User: The target is a putative gamma-glutamylcyclotransferase from Eurotiales.

Target sequence: MSTPPPPPPPPPEDPRSKISPFVLKLRSAPPGYFYEAPEPSPVVDLLDAPTGPYFLYGTLTDPSMISEILGLDEEPTLRPASIMGYQCKLWGQYPALLDAPGSVVEGAVYHVHSVEDGEKLAAYETKTYRADPCIIRYTDGQEPRREYGSTFKFVGNQRDLTEGEFDLRVWLTRMGRHAAVEKLDAARRIAVLE

Starting minibinder: SQEVDDKIEMLETQLLTLFTAVKRGEFKDKKLAVKLAEELIRQIEELIKNGDIDKDDTDFFKMLLRFFRNEVEKIKKSI

Folding the sequences together gives this model.
Amino acid sequence: MSTPPPPPPPPPEDPRSKISPFVLKLRSAPPGYFYEAPEPSPVVDLLDAPTGPYFLYGTLTDPSMISEILGLDEEPTLRPASIMGYQCKLWGQYPALLDAPGSVVEGAVYHVHSVEDGEKLAAYETKTYRADPCIIRYTDGQEPRREYGSTFKFVGNQRDLTEGEFDLRVWLTRMGRHAAVEKLDAARRIAVLE
Amino acid sequence: SQEVDDKIEMLETQLLTLFTAVKRGEFKDKKLAVKLAEELIRQIEELIKNGDIDKDDTDFFKMLLRFFRNEVEKIKKSI
Repeated sequence: MSTPPPPPPPPPEDPRSKISPFVLKLRSAPPGYFYEAPEPSPVVDLLDAPTGPYFLYGTLTDPSMISEILGLDEEPTLRPASIMGYQCKLWGQYPALLDAPGSVVEGAVYHVHSVEDGEKLAAYETKTYRADPCIIRYTDGQEPRREYGSTFKFVGNQRDLTEGEFDLRVWLTRMGRHAAVEKLDAARRIAVLE
Repeated sequence: SQEVDDKIEMLETQLLTLFTAVKRGEFKDKKLAVKLAEELIRQIEELIKNGDIDKDDTDFFKMLLRFFRNEVEKIKKSI
């Protein structure tokens, strides 16, 4: 019995307020999934969560998710970007990033400033995803145009994957994150005017 | 050209996947890993030399090539 038991389910959140990211994880994961935090490792530099730019392509592209998970005072601004050689499938309602030569995934970049923050993101992603290096191509016309960074690649059970596309607005609506939906809609209106 | 840039980025992604697998102990045949990495590096070098690539992109790709060659040498020393 070398693996830790699954953590208990989080307590219910107020149904008319923000639901915690970890409750959203349980709702959005495939049926029968138990939450498993990444196993705490001994201090080993190669196993520590990396700092620097992270390419995000799913629920973490919502700035309110990042601010809640990291305990930030303000919601961050992310830079739009893409990565080459990957595709997404679905792991429940989450996108699952896989190797796919010749394919492109669109997303956004958040800069992780500490090992602790990288570990918090990894805990949210669970053992089902793993931070791996990637090459980021920014799509906003600003410098730098490219960076070496990290992304969360799917390392869970391939049998749990389905075909489909992740849509952040649909996911936020289903999860009752209506304030985030309003912010997303407002941001998209500004982007159209530019 | 964008097509050449995309090919280079695809090959670089394959290299990153390989190095990550070796580092994590998931790819155990280190001699094969070196052979595969050297072949991917050669293909990238040819695309940079022969391709019509914007200078700023060329500088980024060459910087990564130096990083990749260092990673290959680390694997060789660990054999």

Model: All structures and binding changes here come from a prediction model's assessment of the interface, not from laboratory measurement.

User: The first step changes the binder's aspartate 57 to lysine and phenylalanine 67 to tyrosine, both in helix 3. What happens?

Model: The pair is expected to hurt badly, so the starting design remains the template. Asp57 forms salt bridges with the target's Arg145 and Arg146, while Phe67 only grazes target Tyr148. The variant cannot be placed reliably. Lysine facing two arginines is the likelier culprit, but the substitutions are not separated.

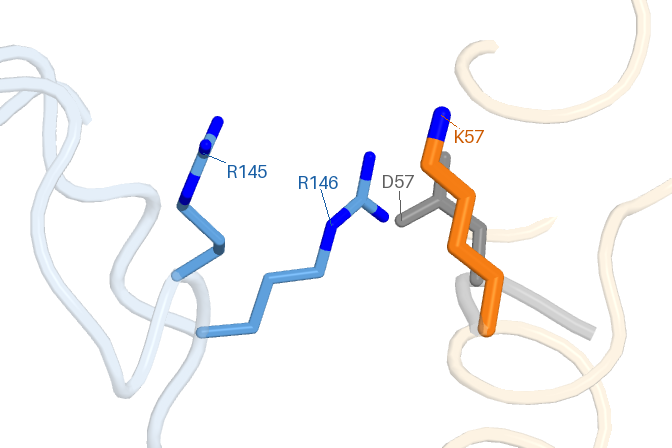
Aspartate 57 to lysine, with the old side chain gray, the new one orange, and target Arg145 and Arg146 blue. These views use one predicted model apiece and draw its polar contacts as dashes; some don't hold up in repeat predictions, and the text doesn't count them.

User: What about its neighbor, aspartate 56 to isoleucine?

Model: That is a predicted gain, and Ile56 joins the template. Aspartate brushes target Arg145, and isoleucine lightly touches both Arg145 and Glu143. Elsewhere, binder Lys23 gains a salt bridge to target Asp45, Glu9 moves its packing from target Met84 to Ile135, and Thr13 loses its hydrogen bond to the Met84 backbone. These mixed changes offer no clear explanation.

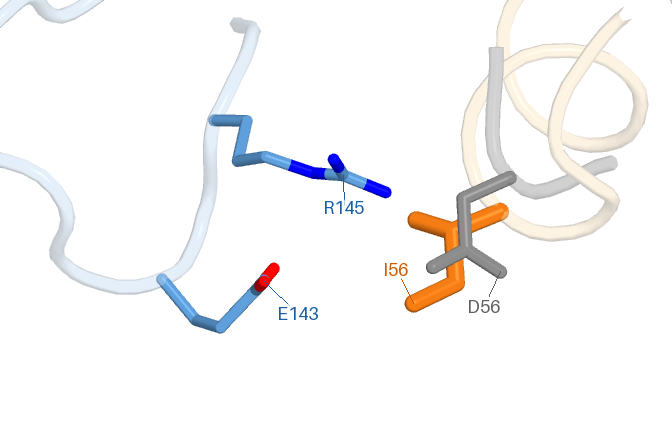
Aspartate 56 to isoleucine, beside target Glu143 and Arg145.

User: How does arginine 24 to serine fare, in helix 1?

Model: It is far inferior by the score, and Arg24 stays. Despite their like charges, this arginine lies against target Arg130, while hydrogen bonding to the Ala131 backbone and pairing with Asp132. Serine is probably too short to replace those contacts and lacks the charge, though its binding mode is uncertain.

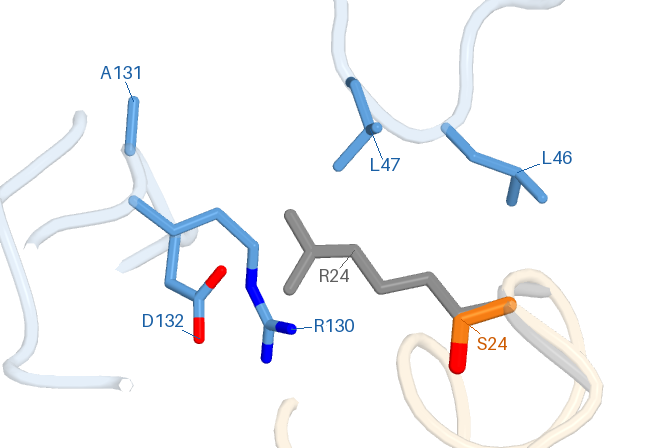
Arginine 24 to serine, overlaid on the template's pose, near target Arg130, Ala131 and Asp132.

User: And threonine 17 to tyrosine in helix 1, with phenylalanine 60 to glutamate in helix 3?

Model: Together they are expected to reduce affinity sharply, and neither is kept. Thr17 hardly reaches target Asp99, but Phe60 rests against Ile135, Arg146 and Glu147. No dependable arrangement emerges for the variant. Losing the ring's packing could be responsible, as could the added bulk at 17.

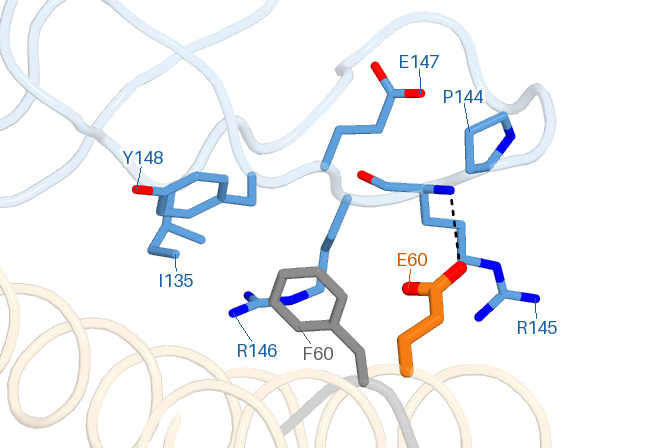
Phenylalanine 60 to glutamate, among target Ile135, Arg146 and Glu147.

User: What does leucine 16 to asparagine do?

Model: It brings a large predicted loss, so the template keeps leucine. From the middle of helix 1, Leu16 covers the target's Pro133, Cys134, Ile135 and Tyr148. A polar amide presumably suits this hydrophobic patch poorly, although the variant's placement is too uncertain to show its contacts.

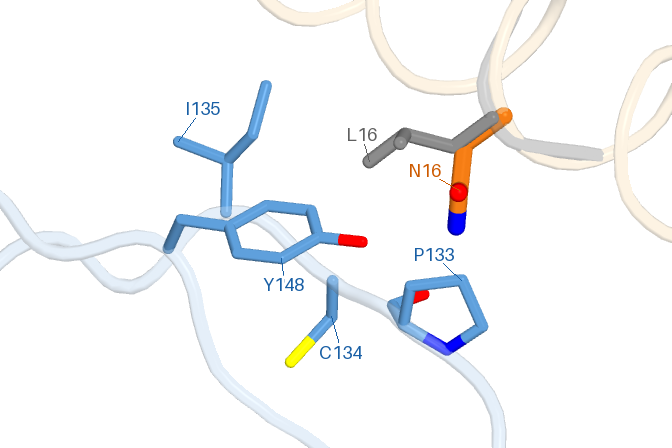
Leucine 16 to asparagine, overlaid on the template's pose, with target Pro133, Cys134, Ile135 and Tyr148.

User: In the same helix, what about methionine 10 to asparagine?

Model: This is expected to enhance affinity greatly, and Asn10 enters the template. It preserves methionine's packing against target Met84 and Pro101 and adds a hydrogen bond to the backbone of Gly102. Binder Glu9 returns to target Met84, while Thr13 recovers its backbone hydrogen bond there and packs against Gly85. A short polar side chain appears to suit the exposed loop backbone and let the helix settle.

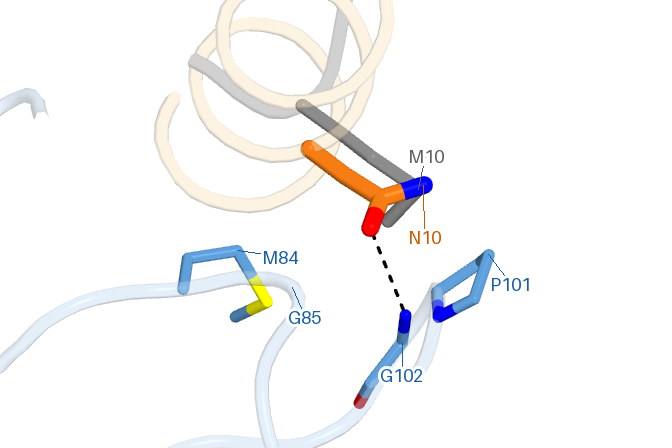
Methionine 10 to asparagine, with target Met84, Gly85, Pro101 and Gly102.

User: One turn earlier, how does aspartate 6 to tyrosine compare?

Model: It is about level by the score, so Asp6 stays. Aspartate touches target Met84 and forms a salt bridge with Arg137, whereas tyrosine packs against both. That salt bridge seems dispensable.

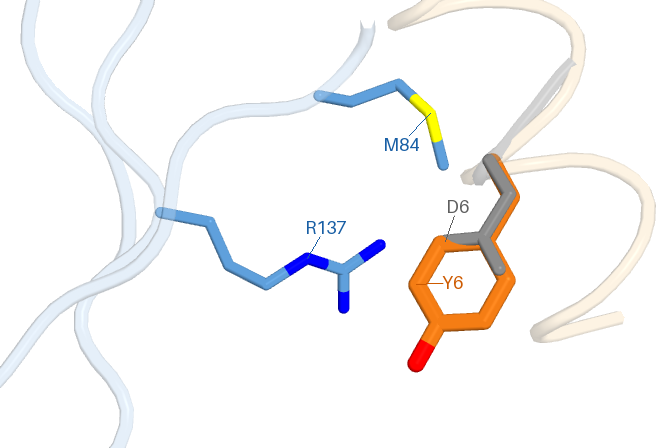
Aspartate 6 to tyrosine, beside target Met84 and Arg137.

User: What about threonine 20 to tryptophan, farther along helix 1?

Model: It is expected to hurt considerably and is dropped. Threonine sits just within reach of target Leu47, Arg130, Asp132 and Pro133. Tryptophan packs against Pro133, but the binder shifts, losing the Lys23 salt bridge to target Asp45 and the Arg24 hydrogen bond to target Ala131. The ring is probably too large for this space.

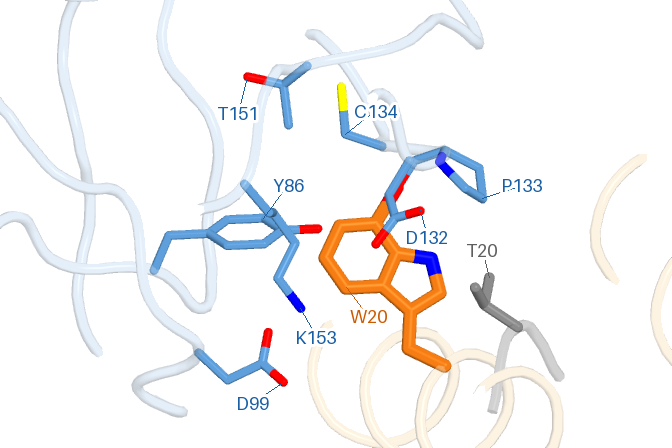
Threonine 20 to tryptophan, with target residues including Tyr86, Asp132 and Pro133.

User: The next step pairs aspartate 5 to glycine with arginine 24 to lysine, at opposite ends of helix 1. What follows?

Model: A large predicted loss follows, leaving the template unchanged. Asp5 pairs with target Arg146, and Arg24 now bridges to Asp48 and Asp132 alongside its Arg130 and Ala131 contacts. The variant has no trustworthy placement. Lysine keeps the charge but lacks arginine's broad hydrogen bonding group, and glycine can weaken a helix, so either may contribute.

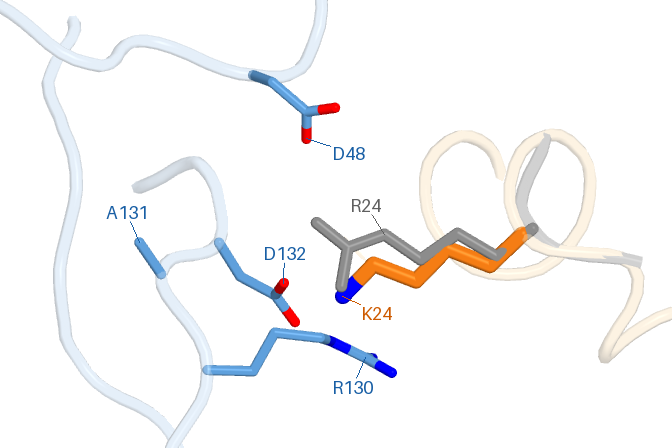
Arginine 24 to lysine, overlaid on the template's pose, near target Asp48, Arg130, Ala131 and Asp132.

User: And asparagine 10 to phenylalanine with threonine 13 to lysine?

Model: That combination is far inferior by the score and is set aside. Phe10 only skims target Met84, giving up Pro101 and the Gly102 hydrogen bond. Lys13 retains target Tyr86 and gains a salt bridge to Asp99, but loses Gly85 and the Met84 hydrogen bond. The new charge pair apparently cannot replace a close fit to the target's backbone, though neither substitution can be blamed alone.

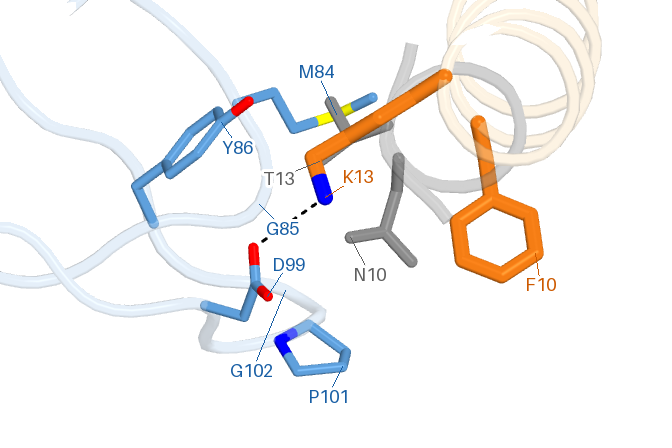
Asparagine 10 to phenylalanine and threonine 13 to lysine, near target Met84, Tyr86, Asp99 and Gly102.

User: What about aspartate 5 to leucine, plus leucine 64 to methionine in helix 3?

Model: The pair is expected to help, and both go into the template. Leu5 gives up the salt bridge to target Arg146, while Met64 keeps target Ile135 and also reaches Tyr148. Binder Glu12 and Ile56 gain packing against target Ile135 and Arg145, respectively, and Lys23 loses its salt bridge. Broader packing may outweigh the lost charge pairs, but the credit belongs to the substitutions jointly.

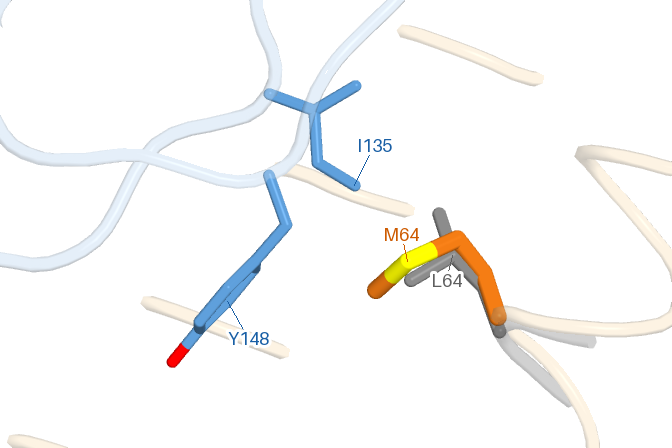
Leucine 64 to methionine, beside target Ile135 and Tyr148.

User: How does aspartate 6 to histidine fare?

Model: Predicted affinity is essentially unchanged, and so is the template. Histidine still lies against target Met84 but has no salt bridge to Arg137, and binder Glu9 stops packing against that arginine. Neither loss seems to matter much.

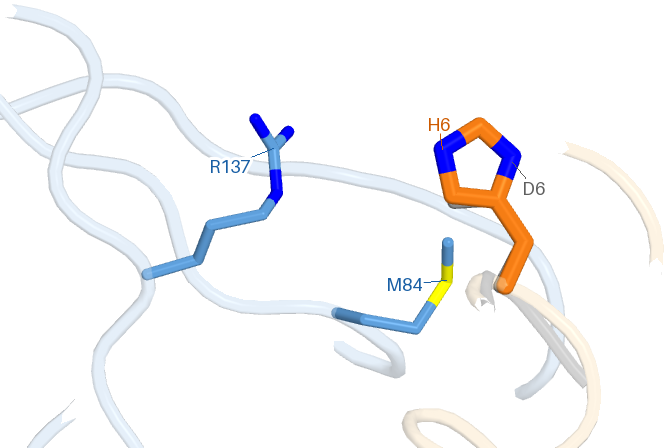
Aspartate 6 to histidine, with target Met84 and Arg137.

User: And aspartate 6 to tryptophan?

Model: It is also roughly neutral by the score, so Asp6 remains. Tryptophan keeps target Met84, with the same Arg137 contacts lost as for histidine. Every residue tried here touches Met84, which may be all this position needs to do.

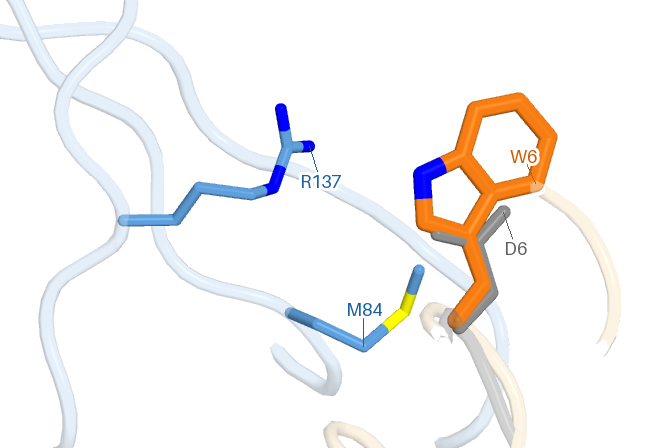
Aspartate 6 to tryptophan, near target Met84 and Arg137.

User: What does asparagine 10 to aspartate do?

Model: It is expected to make little difference, and Asn10 stays. Aspartate has the same packing against target Met84 and Pro101 and also hydrogen bonds to the Gly102 backbone. Size and hydrogen bonding appear to count for more than charge here.

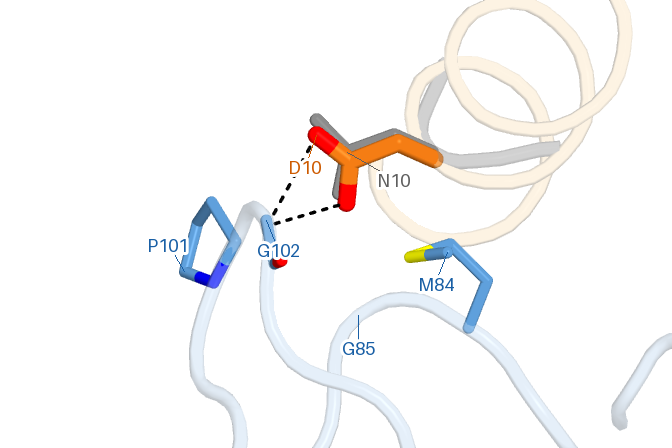
Asparagine 10 to aspartate, with target Met84, Gly85, Pro101 and Gly102.

User: How about leucine 16 to phenylalanine, with aspartate 54 to proline in the loop before helix 3?

Model: They are expected to reduce affinity markedly and are not carried forward. Phe16 covers the same hydrophobic patch as leucine, and binder Thr17 gains a hydrogen bond to target Asp99. However, Pro54 makes no lasting contact, and target Arg145 loses its salt bridges with binder Asp54 and Asp57 and its packing with Ile56. That points toward the proline, although a poor fit of the larger ring remains possible.

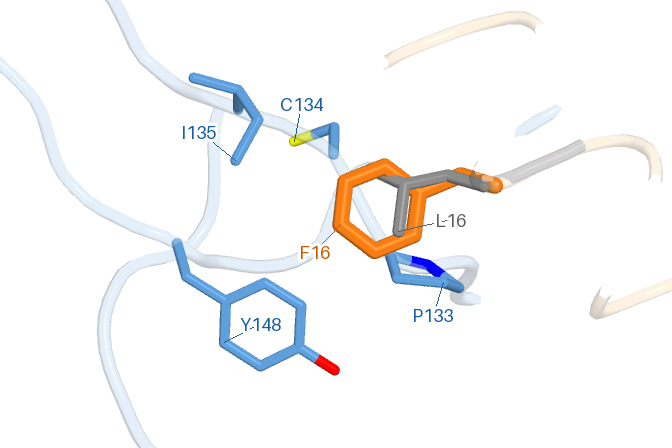
Leucine 16 to phenylalanine, against target Pro133, Cys134, Ile135 and Tyr148.

User: What happens with leucine 16 to glutamate and aspartate 57 to glutamate?

Model: This step is a large predicted loss, and the template stands. The binder adopts a different pose, where Glu16 hydrogen bonds to target Tyr148 in place of leucine's packing, and Glu57 holds neither Arg145 nor Arg146. The cost of burying a charge on the hydrophobic patch plausibly drives the move, but the longer acid at 57 may contribute.

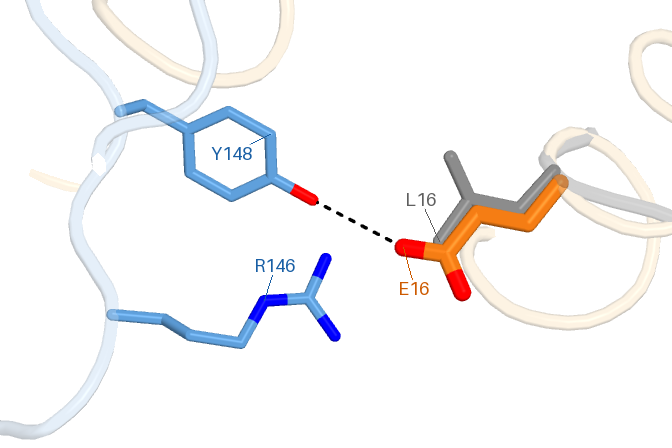
Leucine 16 to glutamate, with the old binder overlaid on the new pose, near target Arg146 and Tyr148.

User: And phenylalanine 60 to glutamate by itself?

Model: It is expected to hurt severely, so Phe60 stays. The ring's packing against target Ile135, Arg146 and Glu147 gives way to a salt bridge with Arg146 and a close approach to the negative Glu143. Binder Glu12 also pairs with Arg146, while Asp57 loses that partner. Even beside an arginine, this site seems to need a broad nonpolar surface more than another acid.

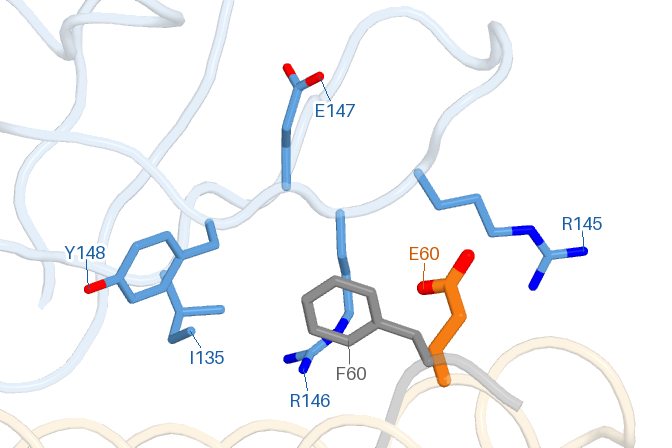
Phenylalanine 60 to glutamate, with target Ile135, Arg145, Arg146, Glu147 and Tyr148.

User: Which design ranks highest overall?

Model: It is the template carrying aspartate 5 to leucine, methionine 10 to asparagine, aspartate 56 to isoleucine and leucine 64 to methionine. It is far superior to the start by the score, and its interface is predicted with confidence.

Final sequence: SQEVLDKIENLETQLLTLFTAVKRGEFKDKKLAVKLAEELIRQIEELIKNGDIDKIDTDFFKMMLRFFRNEVEKIKKSI

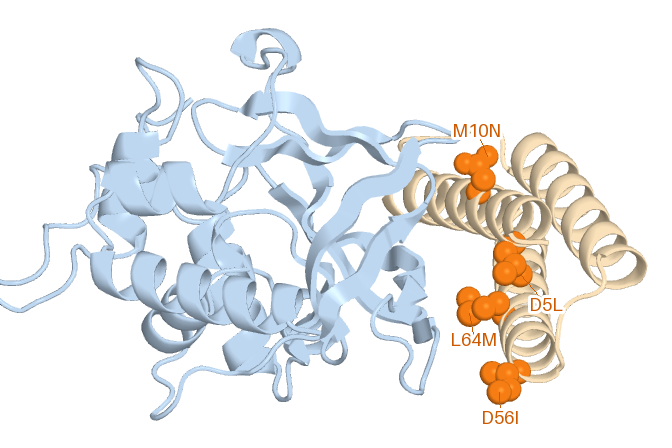
The final complex, with the target pale blue, the binder pale orange and side chains that differ from the start as orange spheres.

User: What does this target want from a binder?

Model: The predictions favor a hydrophobic center, with binder Leu16 and Phe60 covering the target strands around Ile135. Met64 extends that cover at target Tyr148, though its predicted benefit is shared with Leu5.

Around the center, they favor well-fitted polar contacts: asparagine or aspartate at binder position 10 for the target's Gly102 backbone, and arginine at 24 for Ala131 and Asp132. Thr13 against the target's Met84 backbone, and Asp54 and Asp57 facing its Arg145 and Arg146 region, also look worth keeping, although that evidence comes from paired substitutions. Isoleucine is preferred to aspartate at 56, and position 6 accepts an acid or an aromatic ring.

They argue against polar residues at 16, glutamate at 60, a bulky ring at 20, a short side chain at 24 and, less certainly, a positive charge at 57.